# Mutating a nanobody against a YlxR domain-containing protein

The target is a YlxR domain-containing protein from Actinomycetes, possibly just one domain of it.

Target sequence: MRFVAIESSPDQFTAVPDPARKRPGRGAHLHPDPACLVLAERKRAFGRALRLTGVFDSGPLAEVIAAVGTSQ

Starting nanobody, numbered sequentially rather than by an antibody scheme: QVQLVESGGGLVQAGGSLRLSCAASGSIDSDNDMGWYRQAPGKQRELVAVILPFGLTSYADSVEGRSTISSDNAKNTVYLQLSSLKPEDTAVYYCNAKIIYDDDGESYDDYWGQGTQVTVSS

Backbone model:
């Protein structure tokens, strides 16, 4: 699952799904698995992967991952 | 200690594809950042792609959409698939491993391979 970081305020970012590659900025890819999301949050992997310093809201990714699990 | 050995480089026509491999010895599993960097003659080394624990990957803008980084933990191997190659992709490609000791990523051991040459002819 591809996503980009959107800066919502200084040093605050939202991880937003971008499967069509329409958004500007460095993208990253996460396995659409709730366990992978939890570990990425705990290990502060979003900042390391995107080379950004700040706090990340991964809520939009959690919503897509939940939808994948329900739309078999 | 971690040792990294790159392979898969070579001469390829523009528009072609290559898969680079980085075989690791030692403890190289899901607890470390792996990456591919490249350095063209007369330029500084630049990030190409990184794969972090838990399946998180990221790419430099210049190769996004035409590169894929992946890992095979059973073989302790990281791959970089390059496609739609351009002459500008000509460089020595280096595998990198960062063994992270804390959650902030500030304490790490940094390991590099010796590099593999990729040459893209027009």
């Amino acid at each position: 699952m591809r996503f980009v970081a959107i800066e919502s305020s200084p040093d605050q970012f939202t991880a937003v799904p971008d499967p069509a590659r329409k958004r500007p900025g460095r993208g990253a890819h996460l396995h659409p698995d709730p366990a992978c999301l939890v570990l990425a949050e705990r290990k502060r992997a979003f900042g390391r992967a995107l080379r950004l310093t700040g706090v990340f809201d991964s809520g939009p990714l959690a919503e897509v991952i939940a939808a994948v699990g329900t739309s078999q | 200690q971690v040792q990294l050995v790159e392979s898969g480089g070579g001469l390829v026509q523009a528009g072609g594809s290559l898969r680079l491999s980085c075989a690791a010895s030692g403890s190289i599993d899901s607890d470390n950042d792996m990456g591919w960097y490249r350095q063209a003659p007369g330029k500084q080394r630049e990030l190409v792609a990184v794969i972090l624990p838990f399946g998180l990957t990221s790419y430099a803008d210049s190769v996004e959409g035409r590169s894929t980084i992946s890992s095979d933990n059973a073989k302790n191997t990281v791959y970089l698939q390059l496609s739609s190659l351009k002459p500008e992709d000509t460089a020595v490609y280096y595998c990198n491993a960062k063994i992270i000791y804390d959650d902030d990523g500030e304490s790490y051991d940094d390991y590099w391979g010796q590099g593999t040459q990729v040459t893209v002819s027009s």

Every structure and change in binding described here is a prediction, not a measurement.

## Round 1: L56Y

The L56Y mutant should bind the target less avidly than the starting design, our first incumbent. The mutation replaces an aliphatic side chain in the binder's CDR2 with a larger aromatic one. Neither version can be placed reliably on the target, so contacts cannot explain the drop. Leu56 stays.

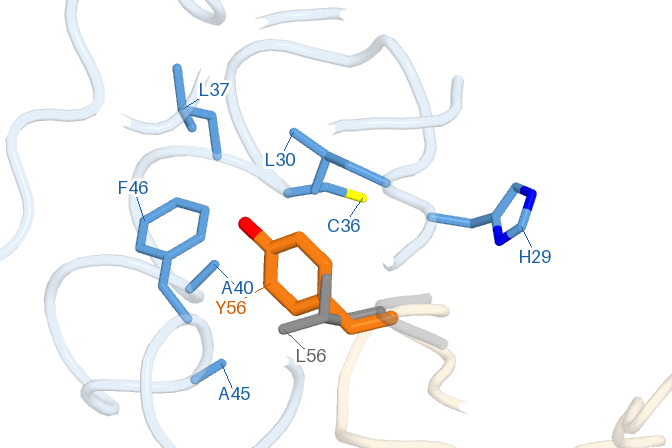
L56Y near target His29, Leu30, Ala45 and Phe46, with the old side chain in gray, the new one in orange and target residues in blue. In every panel, a dashed line is a polar contact in that particular model; the description keeps to bonds found in a majority of the models.

## Round 2: Y59W

With Y59W, this binder is predicted to grip the target better. A well-defined complex now emerges. Trp59, in CDR2, lies against target Arg2, Gly27, Ala28 and His29, and its backbone hydrogen-bonds to that of Gly27.

The broad indole ring plausibly covers this stretch of strand and loop better than a phenol can, although the parent offers no dependable structure for comparison. The Y59W mutant becomes the incumbent.

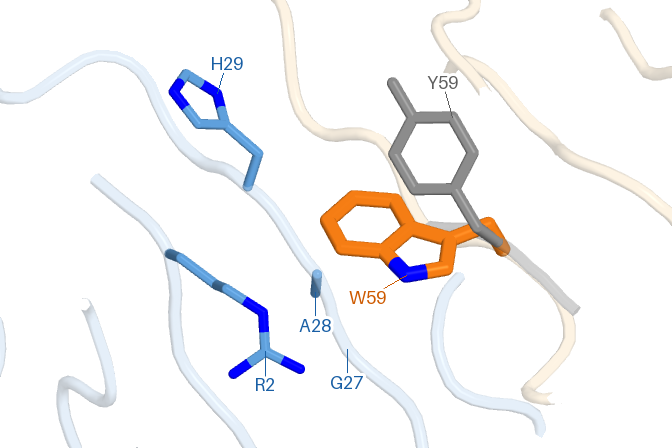
Y59W with target Arg2, Gly27, Ala28 and His29.

## Round 3: D104S

Our model suggests that D104S has no real effect on recognition of the target. Asp104 in CDR3 forms a salt bridge with target Arg44, which serine only grazes. Elsewhere, binder Asp31 gains a salt bridge to target Lys43, while binder Leu52 loses its packing against target Arg48. Either the original bridge is worth little or these changes cancel. Asp104 is retained.

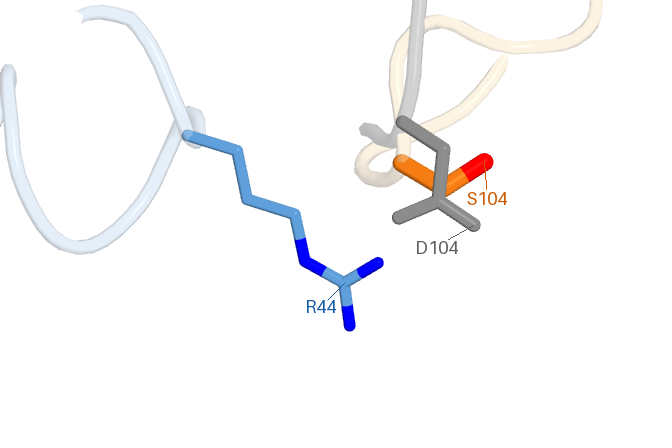
D104S beside target Arg44.

## Round 4: L52M, L56F and S58T

With L52M, L56F and S58T, the computed affinity for the target falls sharply. All three CDR2 positions are busy in the incumbent. Leu52 rests on target Ala45, Arg48 and Ala49, and Leu56 sits in a hydrophobic patch formed by target Phe3, Leu30, Ala45, Phe46 and Ala49. Binder Ser58 hydrogen-bonds to the target backbone at Gly27 and Ala49 and fits against Ala28 and Ala49.

The mutant has no convincing binding mode. Extra bulk and altered branching may spoil a close fit, but no single mutation can be blamed, and none is kept.

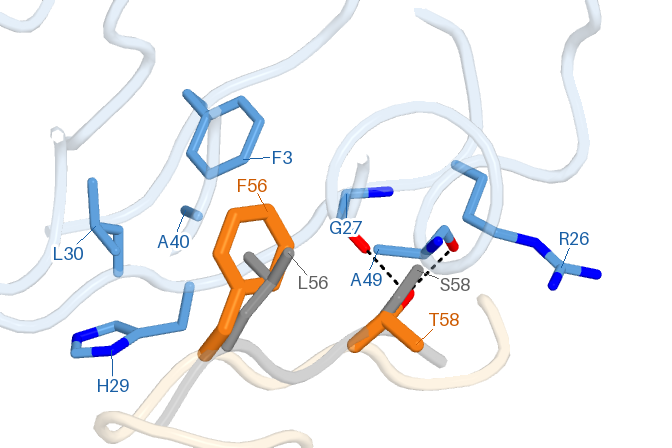
L56F and S58T among target residues including Phe3, Gly27, Leu30 and Ala49.

## Round 5: G55T, L56K and S58N

The expected effect of G55T, L56K and S58N on affinity is strongly detrimental. The incumbent's Gly55 only brushes target His29, Leu30 and His31, while its Leu56 and Ser58 make the close contacts just described. The mutant cannot be positioned with any confidence.

Lysine at 56 is the natural suspect, since a charge is costly to bury among nonpolar side chains, but the other two mutations may share the blame. The incumbent stands.

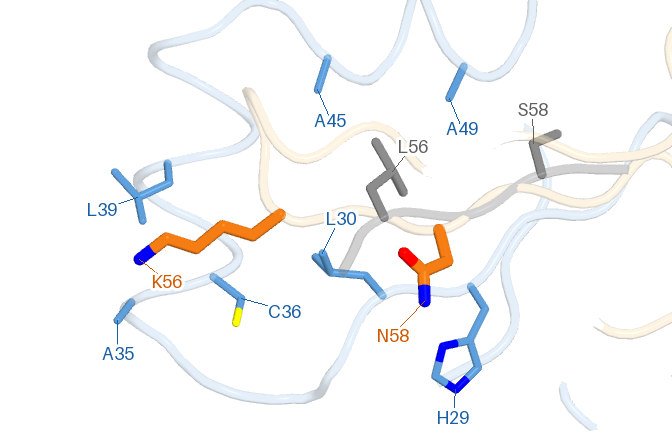
L56K and S58N, overlaid on the earlier design's pose, near target His29, Leu30, Ala45 and Ala49.

## Round 6: D103T

According to the prediction, D103T makes the binder no better or worse at holding the target. Asp103 in CDR3 gives up a salt bridge with target Lys43, and threonine makes only glancing contact with target Arg44. Binder Asp31 picks up a bridge to that same lysine, which may make up the loss. The mutation is not carried forward.

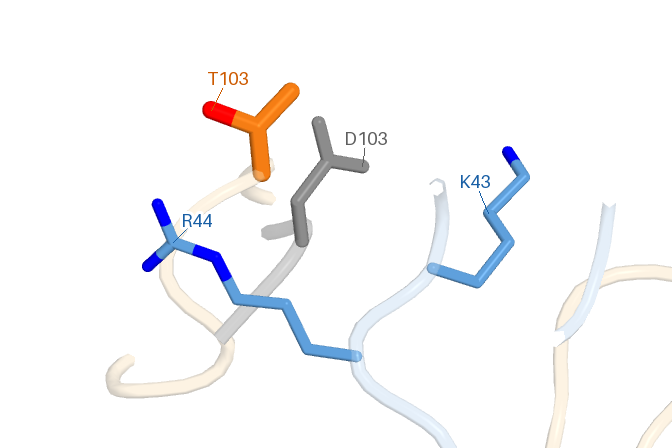
D103T with target Lys43 and Arg44.

## Round 7: L52F, F54R and G55R

The mutant carrying L52F, F54R and G55R should bind the target far less avidly than the incumbent. Beforehand, binder Leu52 meets the target helix at Ala45, Arg48 and Ala49, binder Phe54 leans on target Leu39 and Lys43, and Gly55 hardly reaches the target. Afterwards there is no reliable complex to inspect.

A ring at 52 may crowd the helix, and arginine at 54 would bring positive charge close to target Lys43. These are inferences from a combined result, and the whole set is dropped.

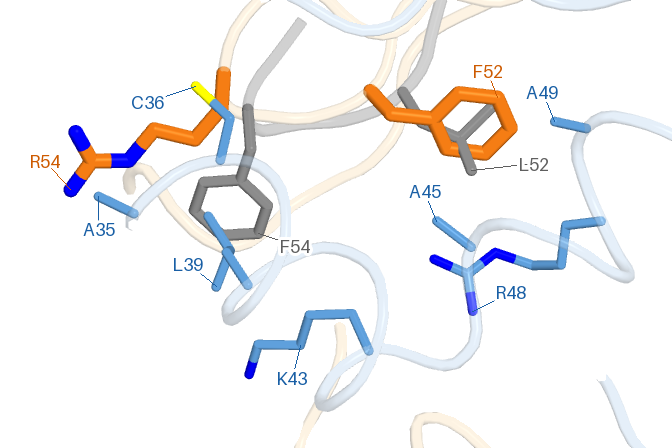
F54R and L52F near target Leu39, Lys43, Ala45, Arg48 and Ala49.

## Round 8: L52V, F54A and G105Q

With L52V, F54A and G105Q, the modelled binder grips the target far better. Val52 keeps leucine's partners, target Ala45, Arg48 and Ala49. Ala54 nestles against target Cys36, Leu39 and Ala40, where phenylalanine met Leu39 and Lys43. In CDR3, Gly105 skimmed target Arg48, and Gln105 has no consistent partner in this structure.

The neighbours adjust too. Binder Pro53 now contacts target Lys43 and Arg48, and binder Asp31 forms a salt bridge with that arginine. Target Ala49 loses its packing with binder Leu56 and its hydrogen bond from binder Ser58.

Smaller side chains may let CDR2 settle more snugly against the helices, though the gain belongs to the three mutations together. All three enter the incumbent.

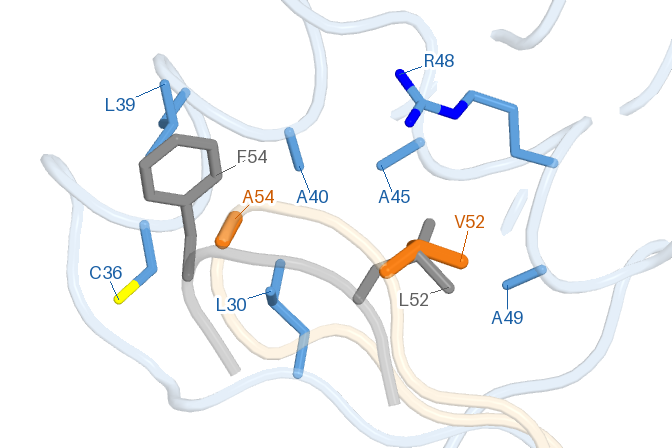
F54A and L52V with target Cys36, Leu39, Ala40, Ala45, Arg48 and Ala49.

## Round 9: G55R

Our model suggests that G55R enhances recognition of the target. Glycine made only faint contact with target His29, whereas arginine lies against target His31. Binder Leu56 also regains its contact with target Ala49.

No new salt bridge appears, so the benefit probably comes from the long side chain's added surface. G55R was part of the losing set in round 7, which shows that a poor combination need not condemn each member. Arg55 joins the incumbent.

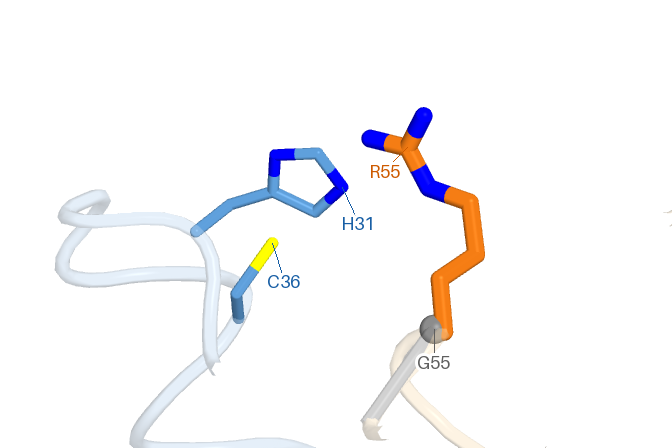
G55R beside target His31 and Cys36.

## Round 10: A54G, R55K and T57S

With A54G, R55K and T57S, predicted affinity falls steeply. Without its methyl group, binder residue 54 only skims target Cys36, Leu39 and Ala40. Lys55 still contacts target His31, adding a backbone hydrogen bond to it and contact with Cys36. Ser57 preserves threonine's backbone pairing with target His29.

Some packing is gained elsewhere, but target Arg48 loses its salt bridge with binder Asp31 and its contact with binder Val52. Framework Tyr37 also loses its hydrogen bond to target Arg51. Poorer packing and a floppier CDR2 at Gly54 could explain this, but that mutation is not tested alone. The incumbent is unchanged.

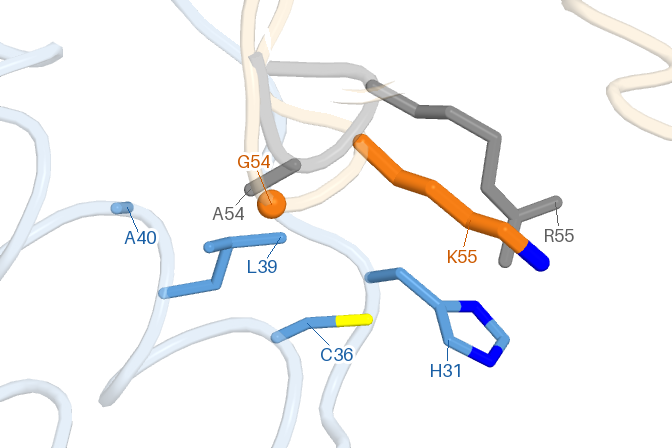
A54G and R55K with target His31, Cys36, Leu39 and Ala40.

## Round 11: L56N

The predicted effect of L56N on affinity is severely detrimental. Leucine's contacts with target Phe3, Leu30, Ala45, Phe46 and Ala49 give way to a complex with no trustworthy arrangement. Asparagine is similar in size but polar, so the likely cost is stripping water from an amide that these side chains cannot hydrogen-bond to. This single mutation is the clearest evidence that the site needs a hydrophobic residue. Leu56 remains.

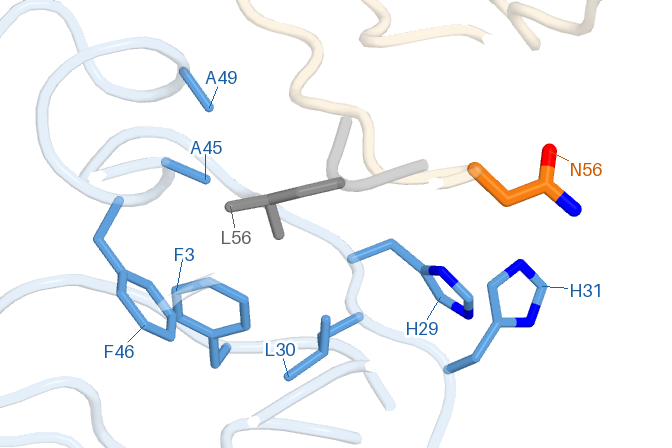
L56N, overlaid on the earlier design's pose, with target Phe3, Leu30, Ala45, Phe46 and Ala49.

## Round 12: D110E

According to the prediction, D110E leaves the binder about as good at holding the target as before. Neither acid at this CDR3 position makes lasting contact with the target, and the charge is conserved, so an extra methylene presumably has little to act on. Asp110 stays.

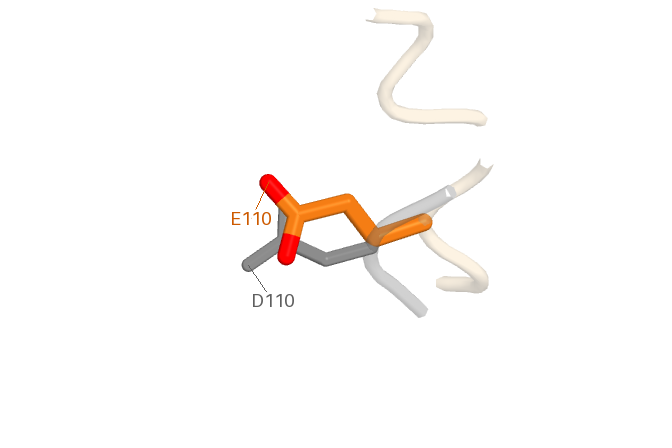
D110E, with no target residue close enough to be drawn.

## Round 13: D31N, V52L and Q105G

The mutant with D31N, V52L and Q105G should bind much less avidly than the incumbent. In CDR1, neutral Asn31 touches target Lys43 in place of aspartate's salt bridge to Arg48. Leu52 has the same partners as valine. In the current incumbent's structure, Gln105 does engage the target, hydrogen-bonding to the Lys43 backbone and resting on Arg48, and glycine does neither.

Binder Val50 and Pro53 lose packing, and Trp59 loses its backbone bond to target Gly27. New polar contacts from binder Ser58 and Asp104 evidently do not compensate. A looser hold around target Arg48 is a reasonable reading, and none of the mutations is kept.

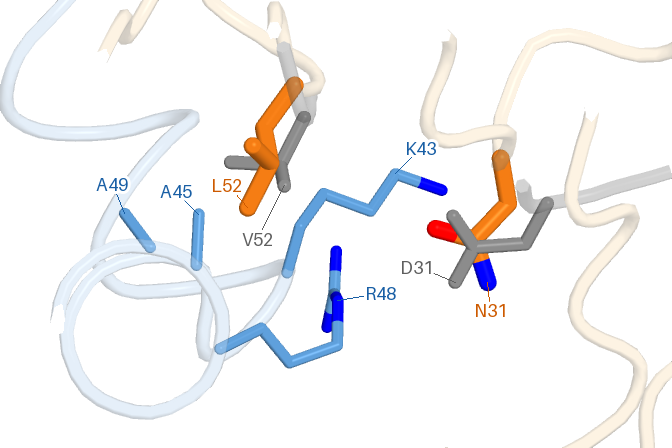
V52L and D31N with target Lys43, Ala45, Arg48 and Ala49.

## Round 14: D31T, D33G and D103S

With D31T, D33G and D103S, this binder is expected to grip the target far worse. In the incumbent, CDR1 residues Asp31 and Asp33 both form salt bridges with target Arg48, and Asp33 also packs against it. Binder Asp103 by now only grazes target Arg44.

The mutant finds no dependable placement. Since replacing Asp103 was neutral in round 6, the CDR1 acids are the likelier cause, though the overall loss of negative charge may also matter. All three aspartates stay.

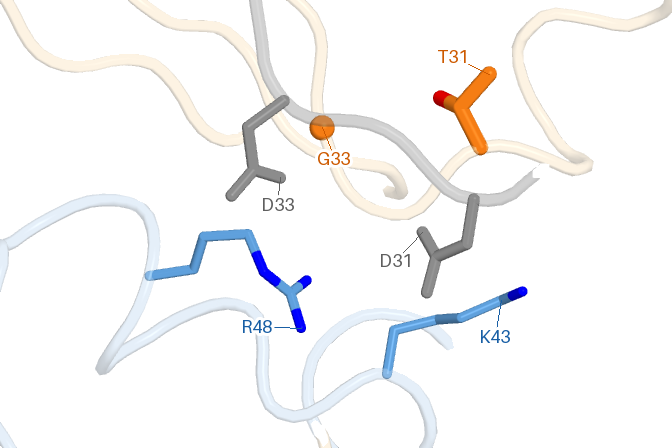
D33G and D31T near target Lys43 and Arg48.

## Round 15: R55G, W59Y and Q105G

Our model suggests that R55G, W59Y and Q105G together greatly hinder recognition of the target. Each restores a starting residue. Gly55 gives up the packing against target His31. Tyr59 still meets target His29 but loses Gly27 and Ala28, including the backbone hydrogen bond. Gly105 lets go of target Lys43 and Arg48. The interface thins in several places at once, and the incumbent is retained.

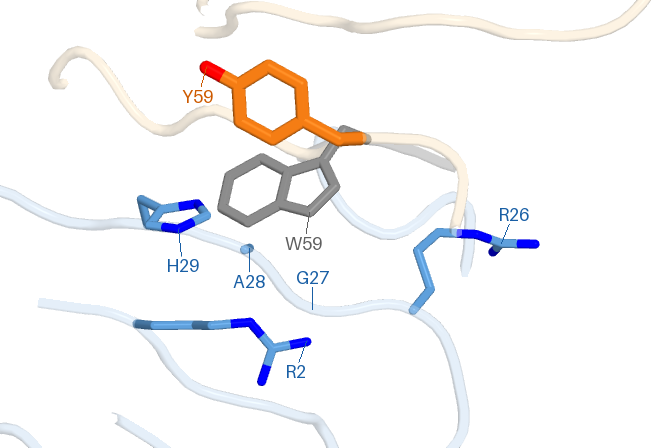
W59Y with target Arg2, Arg26, Gly27, Ala28 and His29.

## Round 16: W59Y

With W59Y alone, the computed affinity falls. Tyrosine again keeps only the contact with target His29, and framework Glu64 loses its salt bridge to target Arg21. This agrees with round 2 and suggests that tryptophan helps seat this end of CDR2. The drop is smaller than in round 15, implying that binder Arg55, Gln105 or both also contribute. Trp59 stays.

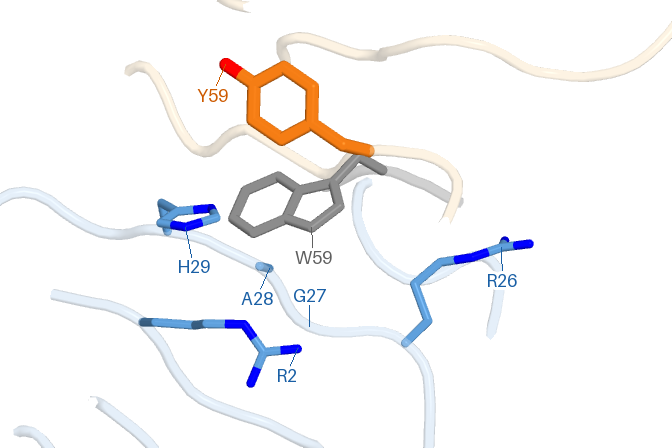
The single mutation W59Y beside target Arg2, Arg26, Gly27, Ala28 and His29.

## The resulting design

The best design overall is the one from round 9. It carries L52V, F54A, G55R, Y59W and G105Q, is predicted to bind far better than the start, and has a confidently modelled interface.

Final sequence: QVQLVESGGGLVQAGGSLRLSCAASGSIDSDNDMGWYRQAPGKQRELVAVIVPARLTSWADSVEGRSTISSDNAKNTVYLQLSSLKPEDTAVYYCNAKIIYDDDQESYDDYWGQGTQVTVSS

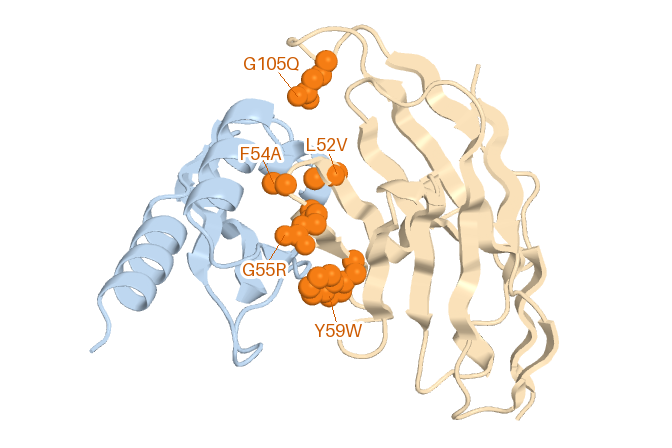
The whole final complex, with the target in pale blue, the binder in pale orange and side chains that differ from the start as orange spheres.

## What this target wants from a binder

The predictions favor an interface carried by CDR2, with Leu56 in the hydrophobic patch around target Phe3, Leu30 and Phe46. Next to it, binder residues 57 and 59 pair with the target backbone at His29 and Gly27, with a small serine between them. Tryptophan beats tyrosine at 59, and arginine beats glycine at 55. Against the target helices, compact nonpolar side chains are favored, valine at 52 and alanine at 54, though that evidence comes from combined mutations.

Around target Arg48, the favored arrangement has acids at binder positions 31 and 33, with Gln105 as a possible helper. The binder's acids at 103, 104 and 110 each tolerate the single replacement tried.

The predictions argue against a polar residue at 56, and aromatic replacements there also appear only in losing designs. With less certainty, they discourage bulk at 52, 54 or 58, glycine at 54, and removal of the negative charge from CDR1.